Client: Which surface of the target does this nanobody cover? The target is a thioredoxin family protein from Brevibacillus.

Target sequence: MPDEQEKNTLMVFTNDMCGTCKHVITELDHVKRHYTDLRIIVVSSPIYYEEGLQVPDGVHLIRSDELMNTYLIHSVPTAMLIDREGIILATQSVSSYENIMDMIGLSAEKVS

Starting nanobody: EVQLVESGGGLVQAGGSLRLSCVASGIGANLDFMAWYRQPPGNERDWVATILFGRAVLADSVKGRFTVSRDNAKNTLYLQMNSLEPEDTATYYCWDWDRDIWGQGTLVTVSS

Co-folded model of the target and the binder:
Amino acid sequence: MPDEQEKNTLMVFTNDMCGTCKHVITELDHVKRHYTDLRIIVVSSPIYYEEGLQVPDGVHLIRSDELMNTYLIHSVPTAMLIDREGIILATQSVSSYENIMDMIGLSAEKVS
Amino acid sequence: EVQLVESGGGLVQAGGSLRLSCVASGIGANLDFMAWYRQPPGNERDWVATILFGRAVLADSVKGRFTVSRDNAKNTLYLQMNSLEPEDTATYYCWDWDRDIWGQGTLVTVSS
């Protein structure tokens, strides 16, 4: 299968009780519009489940403590940029669209 | 254009098993970033399982009962469902979230 484009993945680790997480989630549409070839996943802890949590169209929502444990996430919200092969390019606490955009921009400079 | 066709749904007694298939056709389909969702009658669509970087991640409600696998030669994503319970009754969808494409769904009905 041809891969039309090598795409990075942005993982945003959250929980439903976290107000900053909810703010960041609403801004992921902005990130997706800027980086149209970026895969975006929100990983939310199922322990703090709240009905009605929504993510922007095209963003994948996973409710899994397994992924948080796998990536050693101890605080939320945390953003993680991962390349197509699963290599972590950056991990950073975030509170805003600007934090996410800065992380992605700096990671592109380091990789290129 | 990528198209997804689910199959394998049907009526099964509680405690039974079903295997769902999602066949991806078309140029550019990528099984590494696909997911299973389900929509119970009268309810919202819920995430069930994802293949992510070659690893299966499952919702807590189905861990130990469901497994996800893929066959890249056939461009097919599978959902093996064991120990089915009436609350597993739903229309099951596969989703190529890389391309934001959904299948038509396959109905699973679990009777007591």

Consultant: It covers target strands bearing T9, M11, R39, I41, H60, I62 and I82, a helix with E66 and L67, and neighbouring loops. Numbering runs sequentially along each chain, not by an antibody scheme. The structures are models, so every effect on binding is a prediction.

Client: What does A56H do in the binder's CDR2?

Consultant: A56 only grazes target E66. Predicted affinity is essentially unchanged, and the starting design stays. H56 finds no lasting partner, so the larger side chain seems to add nothing.

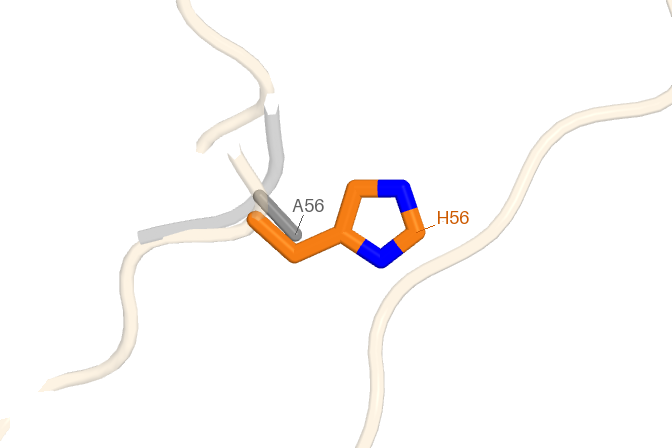
A56H, with no target residue near enough to draw; close-ups show old side chains in gray, new ones in orange and target residues in blue. The close-ups each come from a single predicted structure, whose polar contacts are dashed; the text counts only contacts that most of the models share.

Client: And A56H together with R99N in CDR3?

Consultant: Besides A56's light touch on target E66, this affects R99's salt bridge to target E4. The modelled interaction is about as strong as before, so neither is kept. Neither new residue holds a contact, suggesting that the bridge is dispensable.

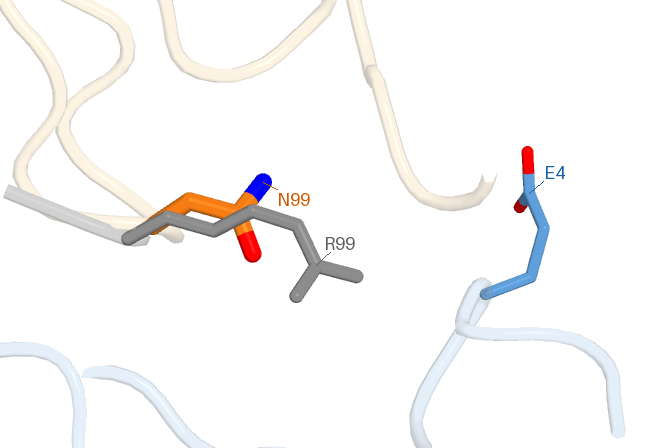
R99N beside target E4.

Client: What about L52N with D98Y?

Consultant: L52 in CDR2 rests against target M11 and I41, while D98 in CDR3 forms salt bridges with target K7 and R39. Predicted affinity falls sharply, and the pair is dropped. No reliable pose emerges. A polar amide on a hydrophobic patch could be responsible, as could the lost negative charge.

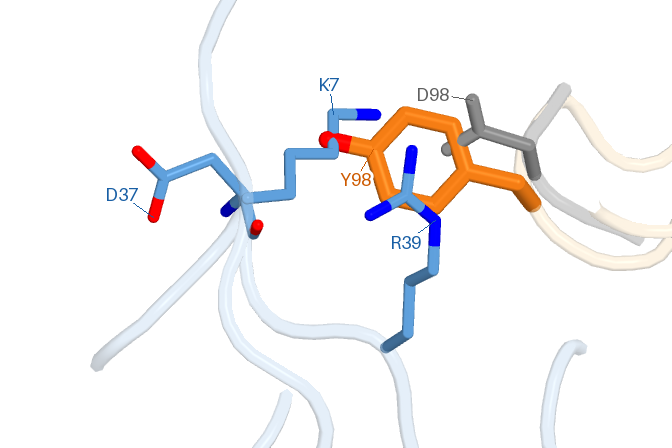
D98Y laid onto the earlier design's pose, with target K7, D37 and R39.

Client: How does G26L in CDR1 fare?

Consultant: G26 has no regular contact with the target. The modelled interface holds level, and the substitution is not retained. L26 makes no contact either, and binder T50 loses its hydrogen bond to target H60 at no evident cost.

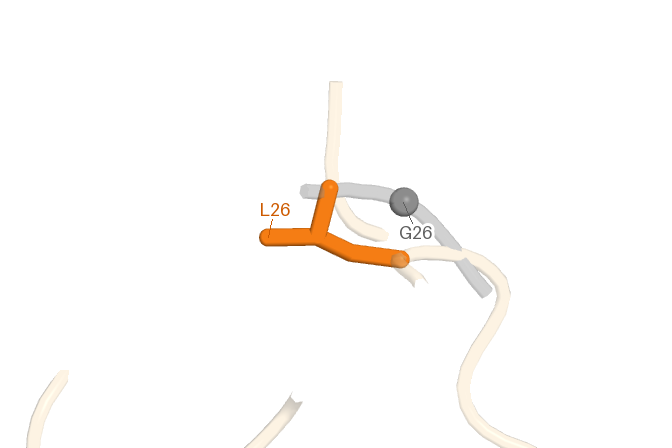
G26L, with the old binder laid onto the new pose and no target residue within drawing range.

Client: What happens with F53Y and R55K, both in CDR2?

Consultant: F53 lies against target T9, I82 and G86, whereas R55 has no steady partner. The pair is predicted to improve binding and becomes the best design so far. Y53 keeps that packing, adds target R84, and hydrogen-bonds to T9 and the backbone of D83. K55 remains unengaged. The tyrosine hydroxyl is the likely contributor, though this variant doesn't separate the substitutions.

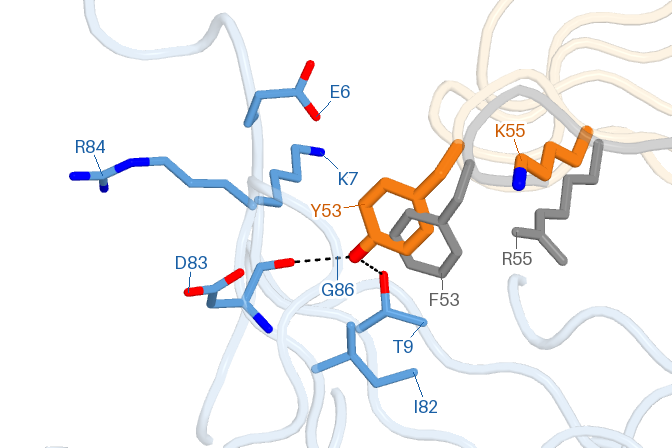
F53Y and R55K, with target residues including T9, I82, D83, R84 and G86.

Client: From there, what do D32W and Y53V give?

Consultant: D32 in CDR1 has no settled contact, and Y53 makes the packing and hydrogen bonds just described. The modelled interaction gets much weaker, so both are discarded. The binder has no dependable pose. Valine lacks tyrosine's reach and hydroxyl, but a bulky tryptophan might also interfere.

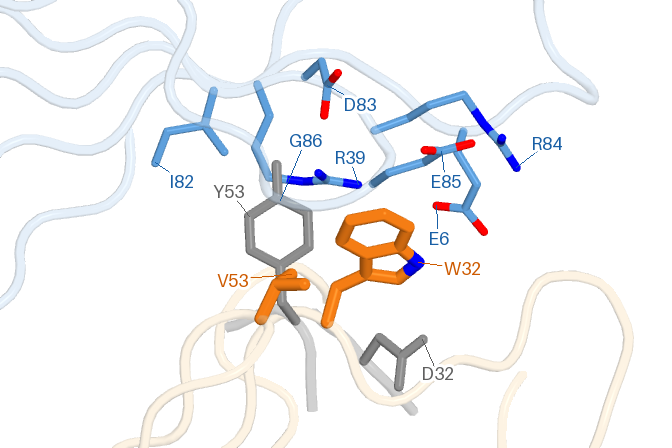
Y53V and D32W near target E6, R39, I82, D83 and R84.

Client: And L52M with D98Q?

Consultant: L52 now leans on target M11, and D98 still pairs with target K7 and R39. This is predicted to impair binding severely and is not adopted. The pose is too uncertain to read. Methionine stays hydrophobic while glutamine removes the charge, so D98Q is the more natural suspect, without being isolated.

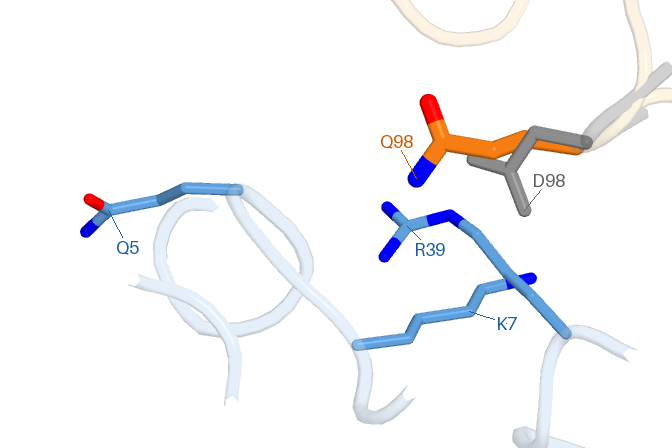
D98Q laid onto the earlier design's pose, with target Q5, K7 and R39.

Client: What does R99G do alone?

Consultant: In the best design so far, R99 no longer has a stable partner. Predicted affinity hardly moves, and arginine stays. G99 also makes no contact, while binder D98 loses some packing against target R39. The arginine side chain appears to contribute little.

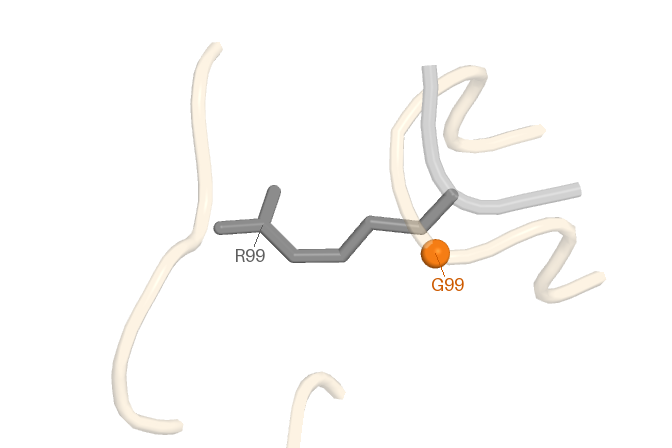
R99G, with no target residue close enough to show.

Client: How about L58W with D98V?

Consultant: L58 in CDR2 just brushes target E66, and D98 has its salt bridges to target K7 and R39. The modelled interface deteriorates badly, and neither goes forward. No trustworthy pose is found. Valine cannot pair with those positive residues, although the added bulk at 58 may share the blame.

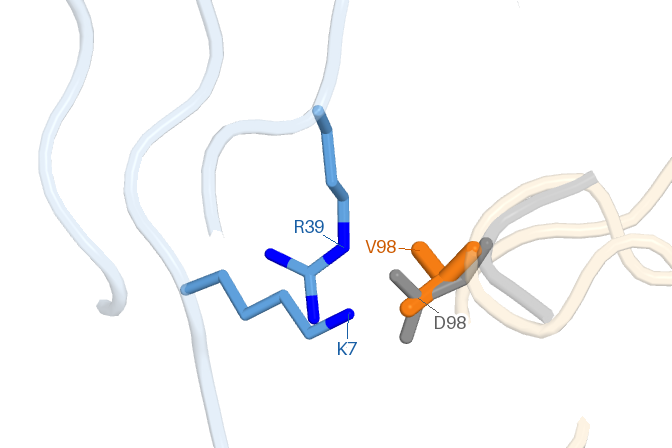
D98V laid onto the earlier design's pose, with target K7 and R39.

Client: And D32R with D98E?

Consultant: D32 is unengaged, while D98 is paired with target K7 and R39. Predicted affinity falls steeply, leaving the best design so far unchanged. Again the pose is uncertain. Glutamate keeps the charge, so either its extra length is a poor fit or arginine at 32 is unwelcome near the target's positive residues, or both.

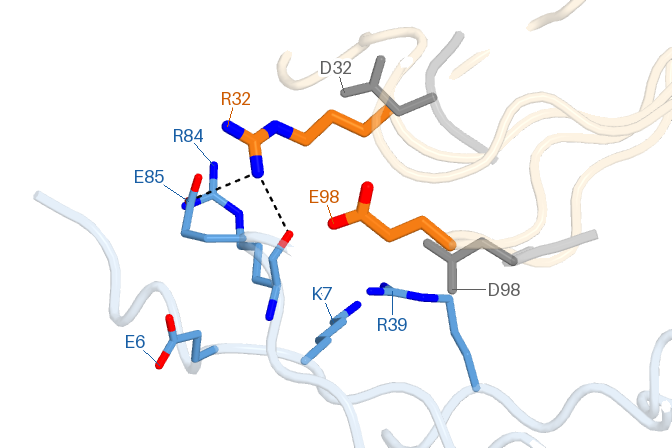
D98E and D32R, with target E6, K7, R39, R84 and E85.

Client: What comes of A35L with Y53F?

Consultant: A35 in CDR1 scarcely reaches target H60, and Y53 hydrogen-bonds to target T9 and D83. The modelled interaction gets weaker, so the pair is set aside. L35 presses against H60, and binder K55 gains a salt bridge to target E66. F53 keeps much of the packing but loses the hydrogen bonds, and binder T50 loses its bond to H60. That fits a useful hydroxyl at 53, though L35 could matter too.

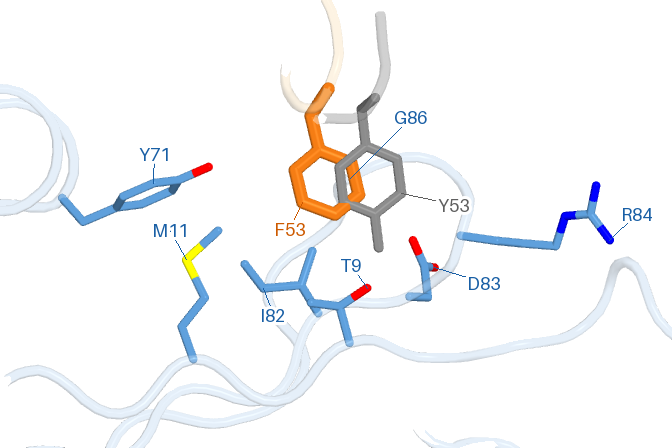
Y53F among target T9, M11, I82, D83, R84 and G86.

Client: What about L52I with W97I?

Consultant: L52 touches target M11, and W97 in CDR3 lies against target R39 and H60. Predicted affinity rises substantially, making this the best design so far. The binder shifts position. I97 packs against H60 and hydrogen-bonds to it through its own backbone, while I52 lightly touches target M11, I41, L67 and Y71.

Binder W47 and D60 gain contacts with target E66, and binder V57 with target T70. Binder Y37 releases H60, and W47 leaves target R63. A smaller residue at 97 may let the binder settle closer to the helix, but the gain belongs to the pair.

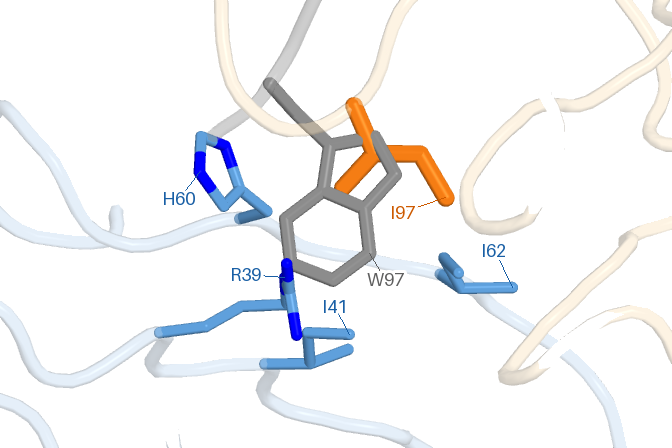
W97I, with target R39, I41, H60 and I62.

Client: On that design, what do I97R and D98Y do?

Consultant: I97 holds target H60, and D98 now bridges to target R39. Together they are predicted to impair binding greatly, and are rejected. No credible pose remains. Removing an acid and adding a positive charge near R39 could each be costly.

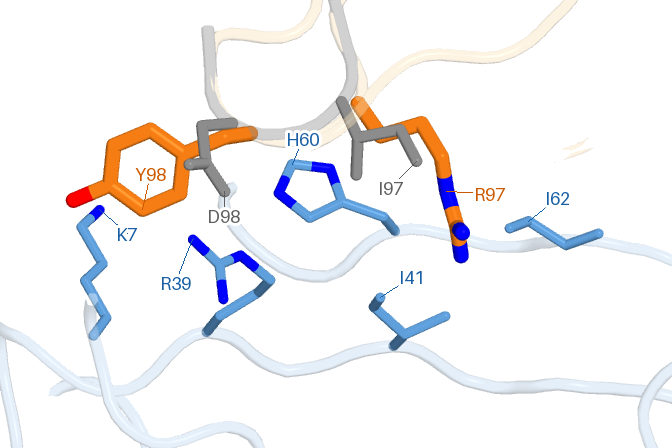
I97R and D98Y laid onto the earlier design's pose, with target K7, R39, I41, H60 and I62.

Client: And R99G in this background?

Consultant: R99 still has no persistent contact. This time the modelled interface improves, and the variant becomes the best design so far. G99 touches nothing consistently, and binder Y53 loses packing against target E85, so the contacts don't explain the gain. Glycine might suit the loop in its shifted pose, which would account for its earlier neutrality.

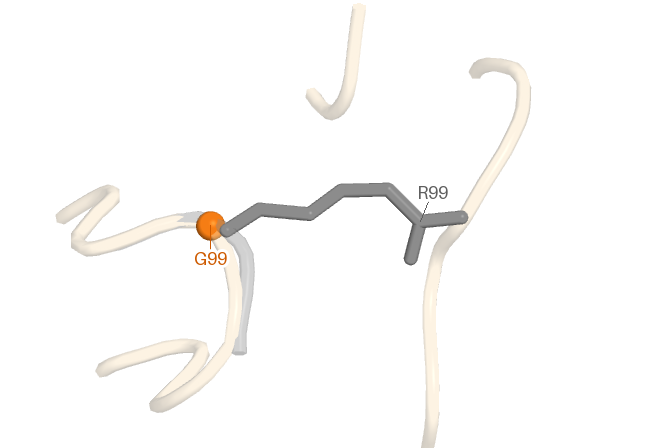
R99G, with no target residue near enough to appear.

Client: What is predicted for Y53F with I97L?

Consultant: Y53 now packs against target E6, T9, I82, R84 and G86, hydrogen-bonding to T9 and the backbones of K7, T9 and D83. I97 holds target H60. Predicted affinity falls, and neither is carried forward. L97 keeps the H60 contacts and adds target R39 and I41. F53 retains only I82 and G86, and binder N30 and F33 lose target E6. The missing hydroxyl is again the likelier cause, though leucine is not cleared.

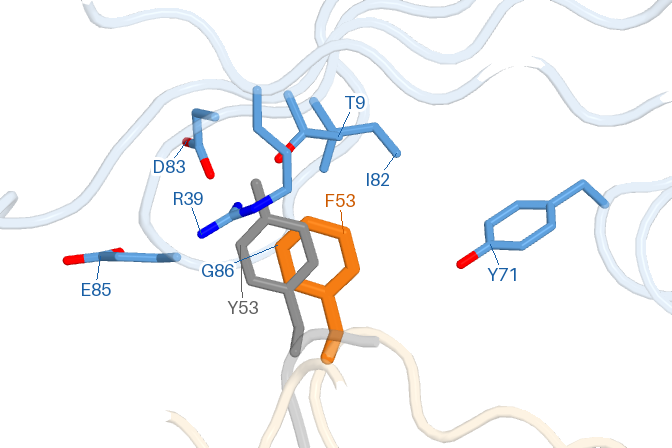
Y53F, with target residues including T9, I82, D83 and G86.

Client: And Y53G with D98S?

Consultant: Y53 has that same network, while D98 bridges to target R39 and sits near the like-charged target E6. The modelled interaction gets far weaker, so both are left out. The pose moves, with G53 merely skimming target R84, E85 and G86. S98 still touches and hydrogen-bonds to R39. Contacts gained elsewhere apparently cannot make up for losing the ring and the salt bridge.

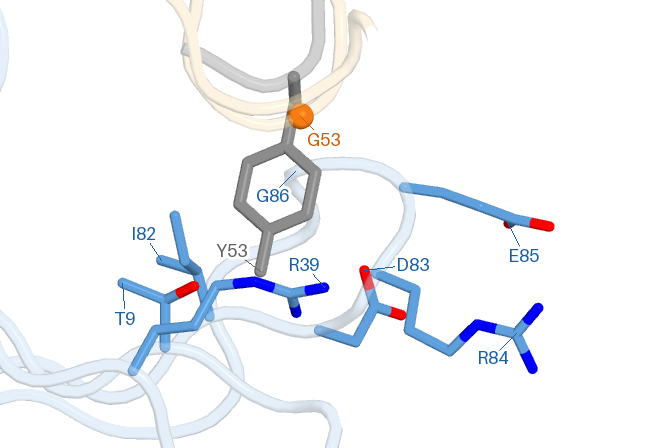
Y53G, with target residues including T9, I82, R84, E85 and G86.

Client: What does I97H do by itself?

Consultant: I97 has its packing and backbone hydrogen bond with target H60. The modelled interface deteriorates markedly, and isoleucine stays. In a displaced pose, H97 leaves H60, lies against target R39 and hydrogen-bonds to the backbone of target G58. Binder D32 gains a salt bridge to R39, but binder N30 and F33 lose target E6. A polar ring seems unable to hold the arrangement that isoleucine supports.

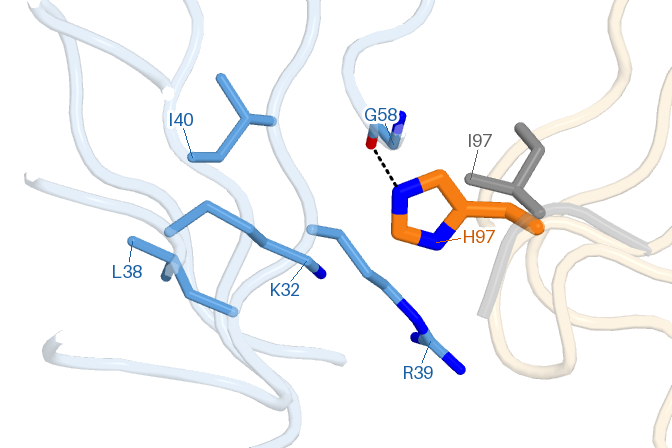
I97H, with the old binder laid onto the new pose and target residues including R39 and G58.

Client: Which design is best overall, and what does this target want?

Consultant: The best carries L52I, F53Y, R55K, W97I and R99G. Its predicted affinity is far above the start's, and its interface is modelled with confidence.

Final nanobody: EVQLVESGGGLVQAGGSLRLSCVASGIGANLDFMAWYRQPPGNERDWVATIIYGKAVLADSVKGRFTVSRDNAKNTLYLQMNSLEPEDTATYYCWDIDGDIWGQGTLVTVSS

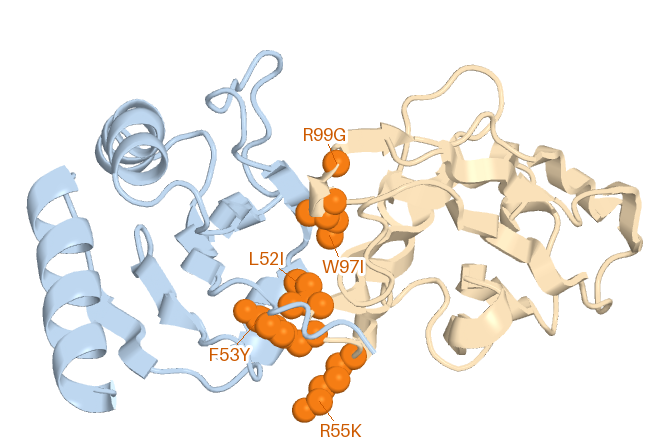
The final complex, with the target pale blue, the binder pale orange and side chains that differ from the start as orange spheres.

Consultant: The predictions favor tyrosine at binder position 53, with a ring to pack by target I82 and G86 and a hydroxyl for polar groups around T9 and D83. They favor isoleucine at 97 against target H60, accompanied by isoleucine at 52, and aspartate at 98 facing target R39. Binder W47, T50 and W95 cover target I62, and V57 and D60 meet the helix around E66, though these positions are never varied. Glycine at 99 helps only in the later background, and the substitutions at 26 and 56 offer nothing.

The predictions argue against histidine at 97 and against replacing Y53 or D98. Every variant replacing either fares worse, although each also carries another substitution.